Target: DUF416 family protein from Microbacterium

Target sequence: MTIDSFPAYLATLERAIERLPPAARLAFGAWCARRLFAAHADDLPDAAARTAAAEALTFVERRTAADTDEAASIDAVLLRLQTIDVDEIDAVTSSGTGALKLLECLEDALVLSENGDTAFAVACAQCPIDVIDVVMTDDLGLDTRDPTTHIHHPLLSAEIEAQIAELERLQRGNSSPRPAGTIT

Starting binder: MDEFKELYLLFRKLADEGKLKDKRPSAYAFAWLYVNKHPEEFEGIEDPDEAFMKAYEKYLEFQEARR

All structures and binding changes described here were computed with a model, and none was measured.

## Mutant 1: Y8K+K37A

Y8K+K37A came out behind the starting binder, the first template, in the prediction. In the template, Y8 on helix 1 lay against target R145 and P147, and K37 on helix 2 formed a salt bridge with target E14. The mutant could not be placed reliably. Losing the ring, the charge pair or both may have been responsible.

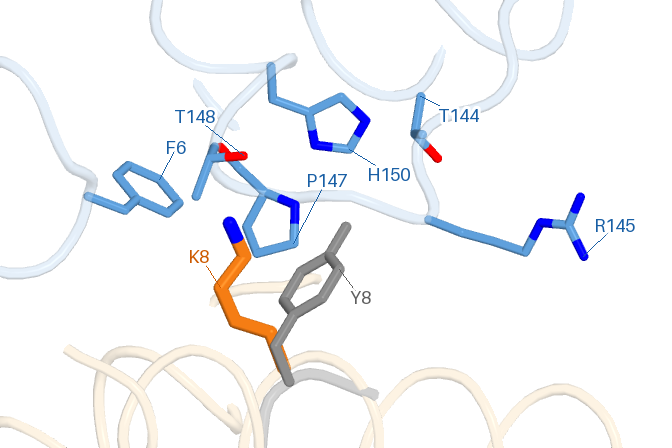
Y8K overlaid on the template's pose near target R145 and P147, with the old side chain gray, the new one orange and target residues blue. Dashes in these pictures mark polar contacts in a single prediction; a bond that most other predictions lack is treated as absent in the text.

## Mutant 2: Y8T+P25H

With Y8T+P25H, the modelled interface deteriorated and no dependable pose emerged. Threonine probably could not reach as far toward target R145 and P147 as binder Y8 had. Histidine added bulk on helix 2, where P25 had rested against target D130 and D133. The two effects could not be separated.

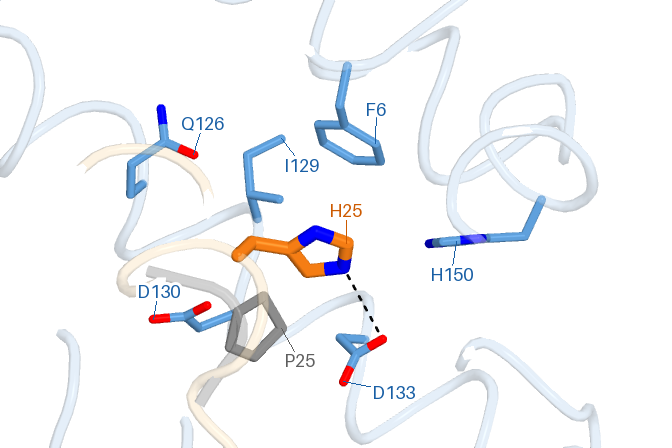
P25H beside target F6, I129, D130 and D133.

## Mutant 3: L20I+R24S

The loop swaps L20I+R24S were predicted to be deleterious. Binder L20 had no consistent contact with the target, whereas R24 leaned on target D130. Shortening R24 was therefore the more direct suspect, although the mutant's placement was uncertain and isoleucine could have altered the loop.

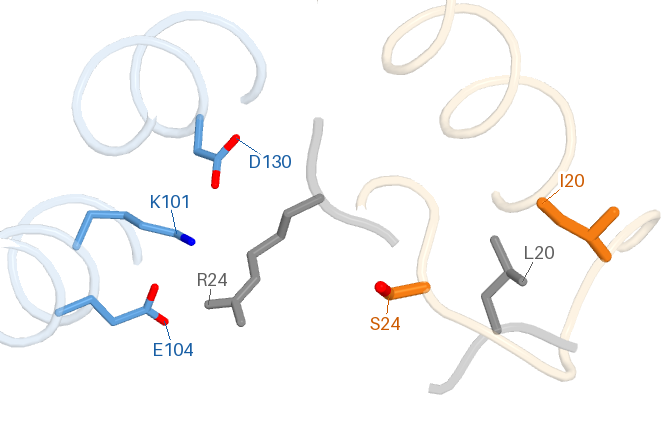
L20I and R24S overlaid on the template's pose, with target K101, E104 and D130.

## Mutant 4: Y8L+R24D

The prediction put Y8L+R24D behind the template, without a clear binding pose. Leucine kept binder position 8 hydrophobic but lacked the flat ring that had met target R145 and P147. Aspartate at binder position 24 was shorter than arginine and might also have been repelled by target D130. Either swap could have done the damage.

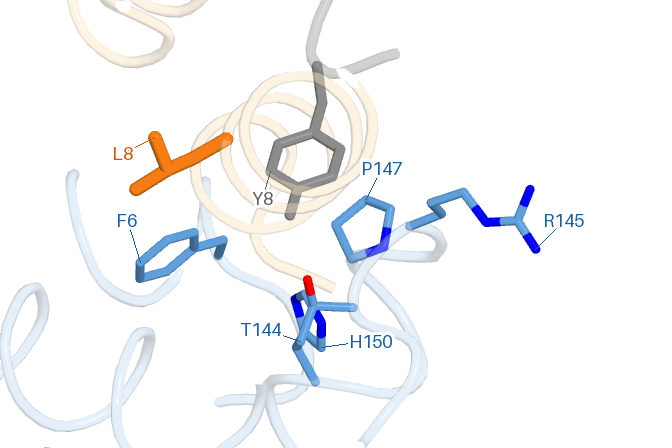
Y8L superimposed on the template's pose near target F6, R145 and P147.

## Mutant 5: R24S

On its own, R24S was predicted to be deleterious, so it did not need L20I to do harm. No reliable pose was found, but serine was plausibly too short to replace the packing of arginine against target D130. The starting binder remained the template.

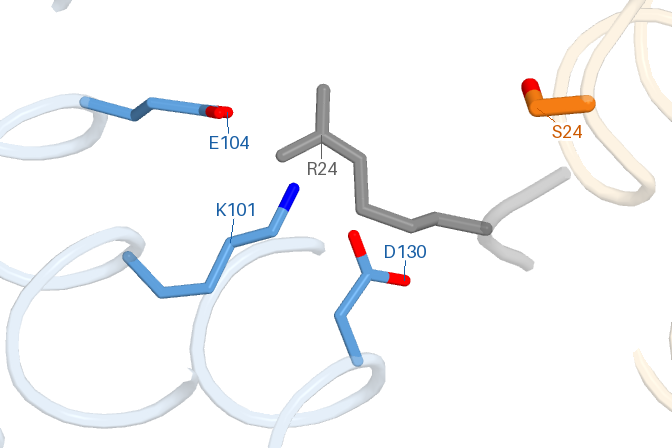
R24S placed on the template's pose, with target K101, E104 and D130.

## Mutant 6: R12L

The modelled interface improved with R12L. On helix 1, R12 had only grazed target T144, while the new leucine settled against target R145. An arginine has a hydrocarbon stem, and leucine could presumably use that surface without bringing a second positive charge close. Binder L33 lost its contact with target E14, but the balance was favorable and this mutant became the template.

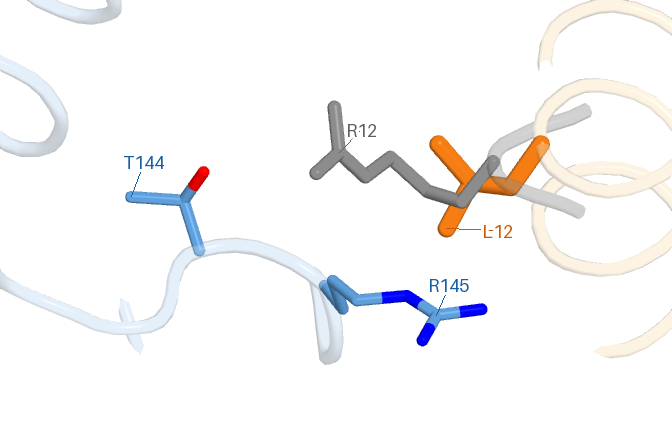
R12L next to target T144 and R145.

## Mutant 7: K5D+N36K

K5D+N36K came out ahead of the R12L template in the prediction. Binder K5 gave up a salt bridge with target D146, and D5 only brushed target P7. On helix 2, where N36 had made no lasting contact, K36 paired its positive charge with target E14.

The pose also shifted. Binder Y8 gained target F6 and P7, and binder L12 gained target P147, while binder M1 left target S5 and binder F4 left target F6 and P147. The benefit may have come from the new salt bridge, the repacking or both, and neither swap was tested alone. Both were carried forward.

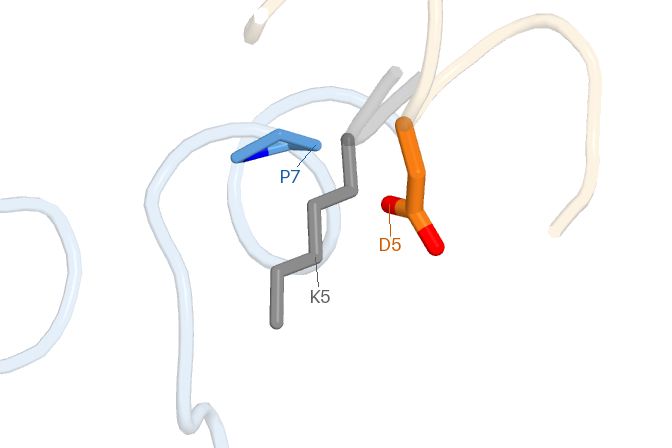
K5D near target P7, with the previous binder overlaid on the new pose.

## Mutant 8: S26R

S26R made the modelled interface deteriorate sharply. On helix 2, S26 had nestled against target Q126 and hydrogen-bonded to target D130 through both its backbone and its side chain. Arginine might seem a natural partner for aspartate, yet the mutant had no trustworthy pose. The site probably had room only for a small residue.

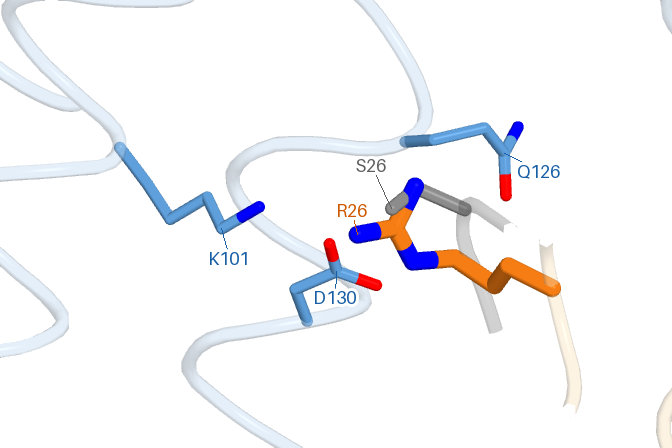
S26R overlaid on the template's pose among target K101, Q126 and D130.

## Mutant 9: L10A+D16G

L10A+D16G, both on helix 1, was predicted to be strongly beneficial. Binder position 10 had no persistent target contact as either leucine or alanine. Binder D16 had packed against target R145 and formed a salt bridge with it, whereas G16 hardly reached it. Binder L33, R66 and R67 also lost contacts with target V122, E107 and V86, respectively. These changes did not explain the gain, and neither swap could be credited alone. Both joined the template.

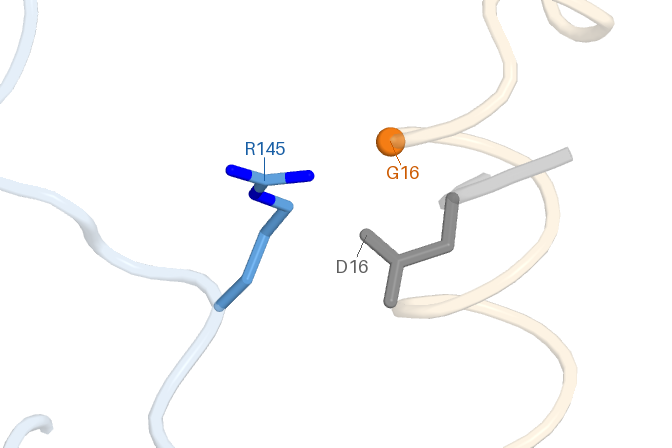
D16G beside target R145.

## Mutant 10: S26E+Y28N

In the prediction, S26E+Y28N fell far behind the new template, and its position on the target was unresolved. Glutamate replaced the small hydrogen-bonding S26 with a longer, negative side chain near target D130. Asparagine removed the ring of binder Y28, which had covered the hydrophobic target residues F6, P7 and L10. Either change to helix 2 could have been costly.

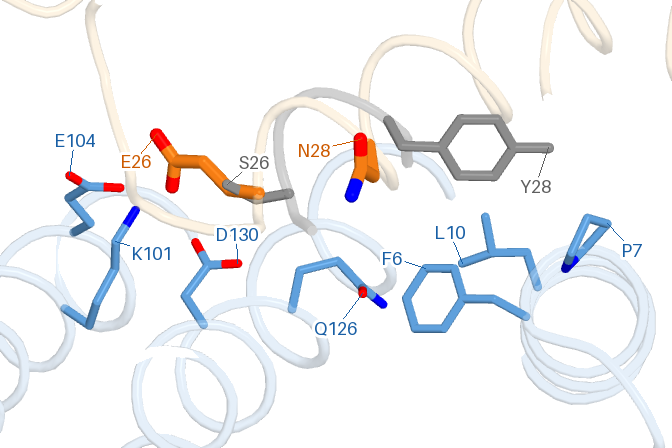
S26E and Y28N on the template's pose, with target F6, P7, L10, Q126 and D130.

## Mutant 11: S26Y+A29L

S26Y+A29L was predicted to be highly deleterious. Binder S26 and A29 had both sat against target Q126, with A29 also touching target L10. The mutant gave no convincing pose. Enlarging both residues may have held helix 2 away from the target, in addition to removing the serine hydroxyl that bonded to target D130.

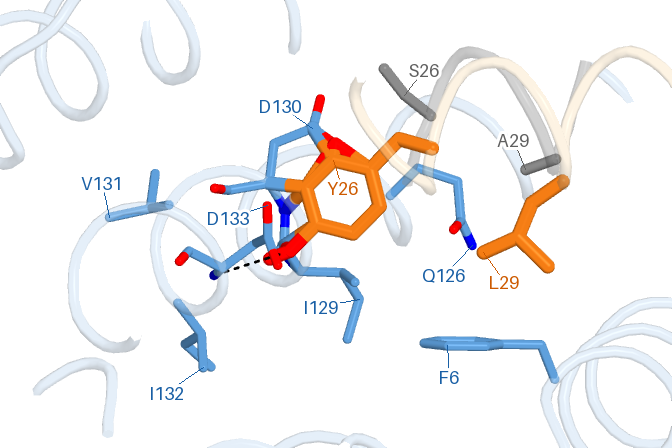
S26Y and A29L with target F6, Q126, I129, D130 and D133.

## Mutant 12: F4V+R66E

The modelled interface deteriorated greatly with F4V+R66E. On helix 3, R66 had formed salt bridges with target E104 and D108, along with hydrogen bonds to target Q82 and the E104 backbone. E66 instead brought a negative charge close to target E107 and D108. Binder F4 had only skimmed target P7, and V4 made no stable contact. Charge repulsion was thus the likelier cause, although R66E was not tested alone.

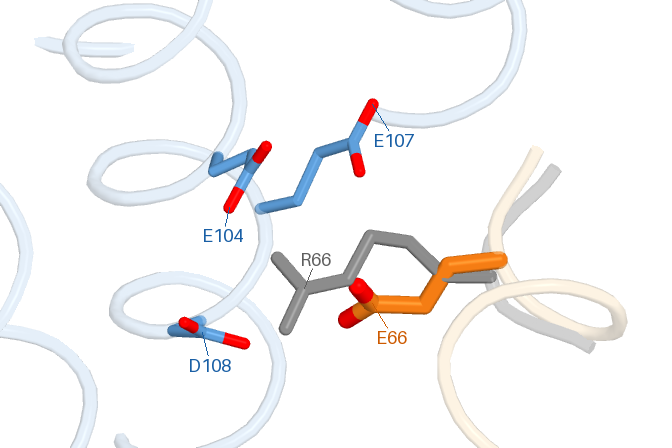
R66E facing target E104, E107 and D108.

## Mutant 13: P25Y

P25Y came out behind in the prediction. Binder P25 had fitted against target F6, I129, D130 and D133. Tyrosine kept most of that packing, made a backbone hydrogen bond to D130, and reached target H150, to which it also hydrogen-bonded. Elsewhere, however, binder Y8 lost target P147, binder S26 lost target Q126, and binder R66 lost its bond to the backbone of target E104. The larger ring seemed to gain local contacts at the expense of the wider fit.

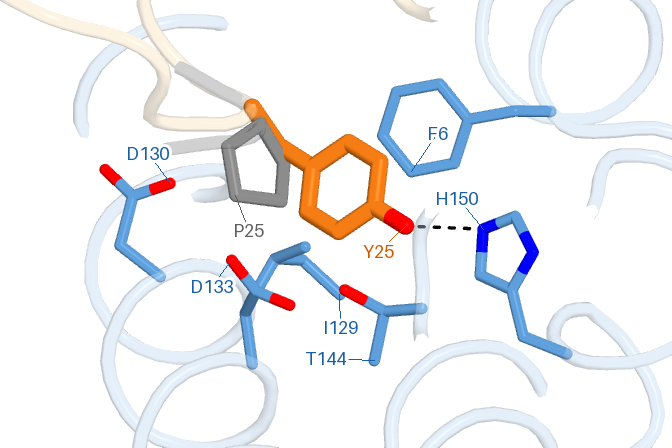
P25Y among target F6, I129, D130, D133 and H150.

## Mutant 14: P25E

P25E was predicted to be severely deleterious, and the binder could not be positioned with confidence. In the template's pose, glutamate would have sat by the acidic target residues D130 and D133 and the hydrophobic F6 and I129. Both surroundings probably suited a compact, uncharged proline better.

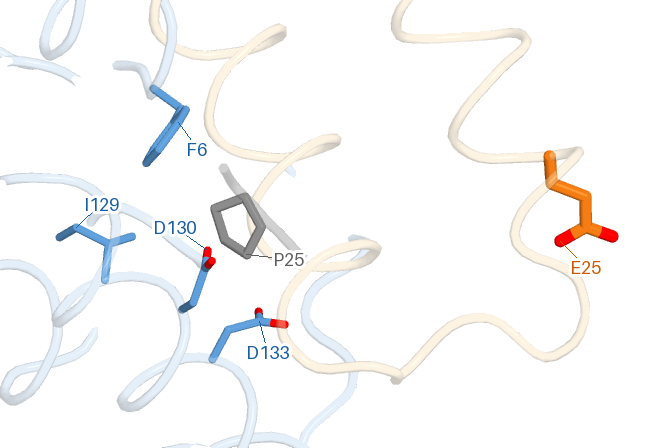
P25E superimposed on the template's pose, with target F6, I129, D130 and D133.

## Mutant 15: R24Y

R24Y was predicted to be neutral. In the template, binder R24 lay along target D130 and V134 and formed a salt bridge with target D133. Tyrosine lost the bridge but kept the packing and extended it to target T97 and K101. This suggested that a large side chain could serve here without a positive charge. The template retained R24.

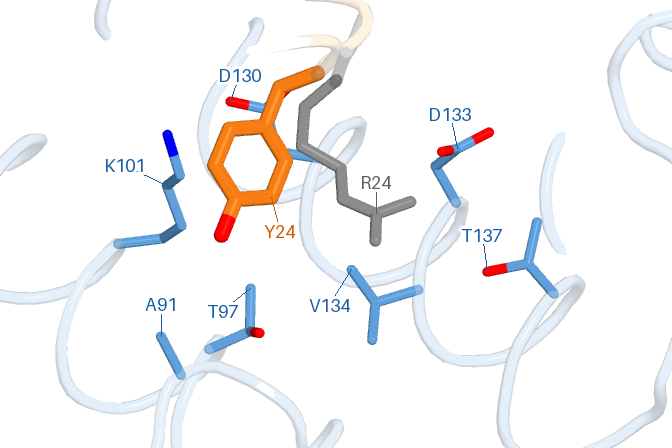
R24Y with target T97, K101, D130, D133 and V134.

## Mutant 16: Y8I+R67Q

The prediction left Y8I+R67Q far behind the template. Binder Y8 had spanned target F6, P7 and P147, whereas I8 reached only P7. Binder Y28 also lost target P7, although binder L33 gained target V122. Binder position 67 had no regular target contact before or after, so the missing ring at position 8 was the more probable cause.

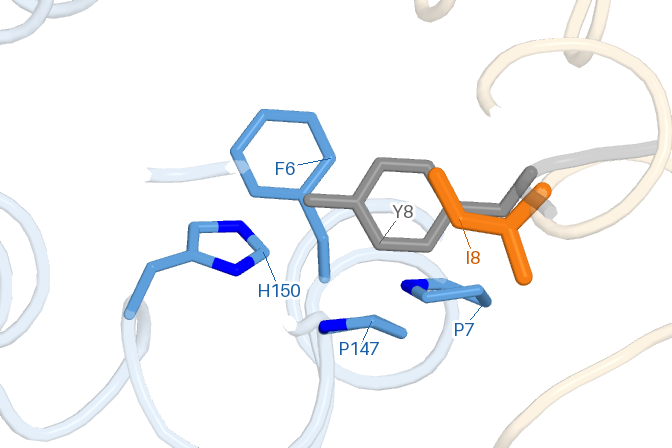
Y8I near target F6, P7, P147 and H150.

## The best design

Mutant 9, carrying K5D+L10A+R12L+D16G+N36K, was the best overall and came out far ahead of the starting binder in the prediction, with a confidently modelled interface.

Final binder: MDEFDELYLAFLKLAGEGKLKDKRPSAYAFAWLYVKKHPEEFEGIEDPDEAFMKAYEKYLEFQEARR

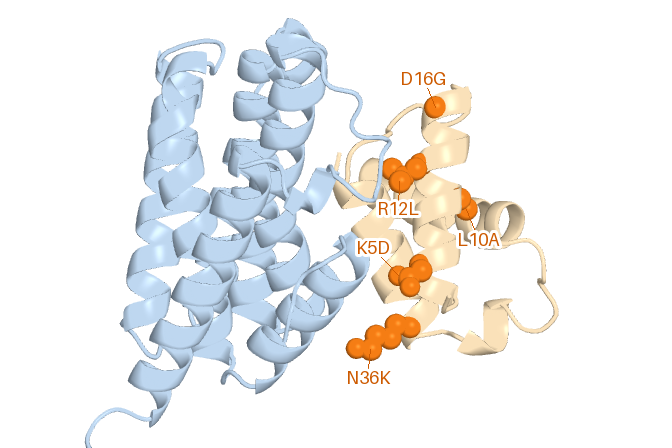
The final complex, with the target pale blue, the binder pale orange and side chains that differ from the start as orange spheres.

## What the predictions favored

The predictions favored compact residues where helix 2 met the target: P25 against target F6, I129, D130 and D133, S26 hydrogen-bonded to target D130, and A29 against target L10 and Q126. Beside them, the binder's aromatic Y8, Y28 and W32 together covered target F6, P7, L10, A11 and P147. Further hydrophobic packing came from binder L12 on target R145 and P147, binder L33 on target A119, and binder F62 on target F120.

Positive side chains suited the acidic patches, with binder K36 at target E14 and binder R66 at target E104 and D108. Binder position 24 appeared to need reach, which arginine and tyrosine both supplied. A10 and G16 were favored as a pair in the binder, for reasons the contacts did not reveal.

The binder changes to avoid, by these predictions, were bulk or negative charge at positions 25 and 26 and a short side chain at 24. Paired swaps also argued, less directly, against losing the rings at 8 and 28, enlarging A29, or placing an acid at 66.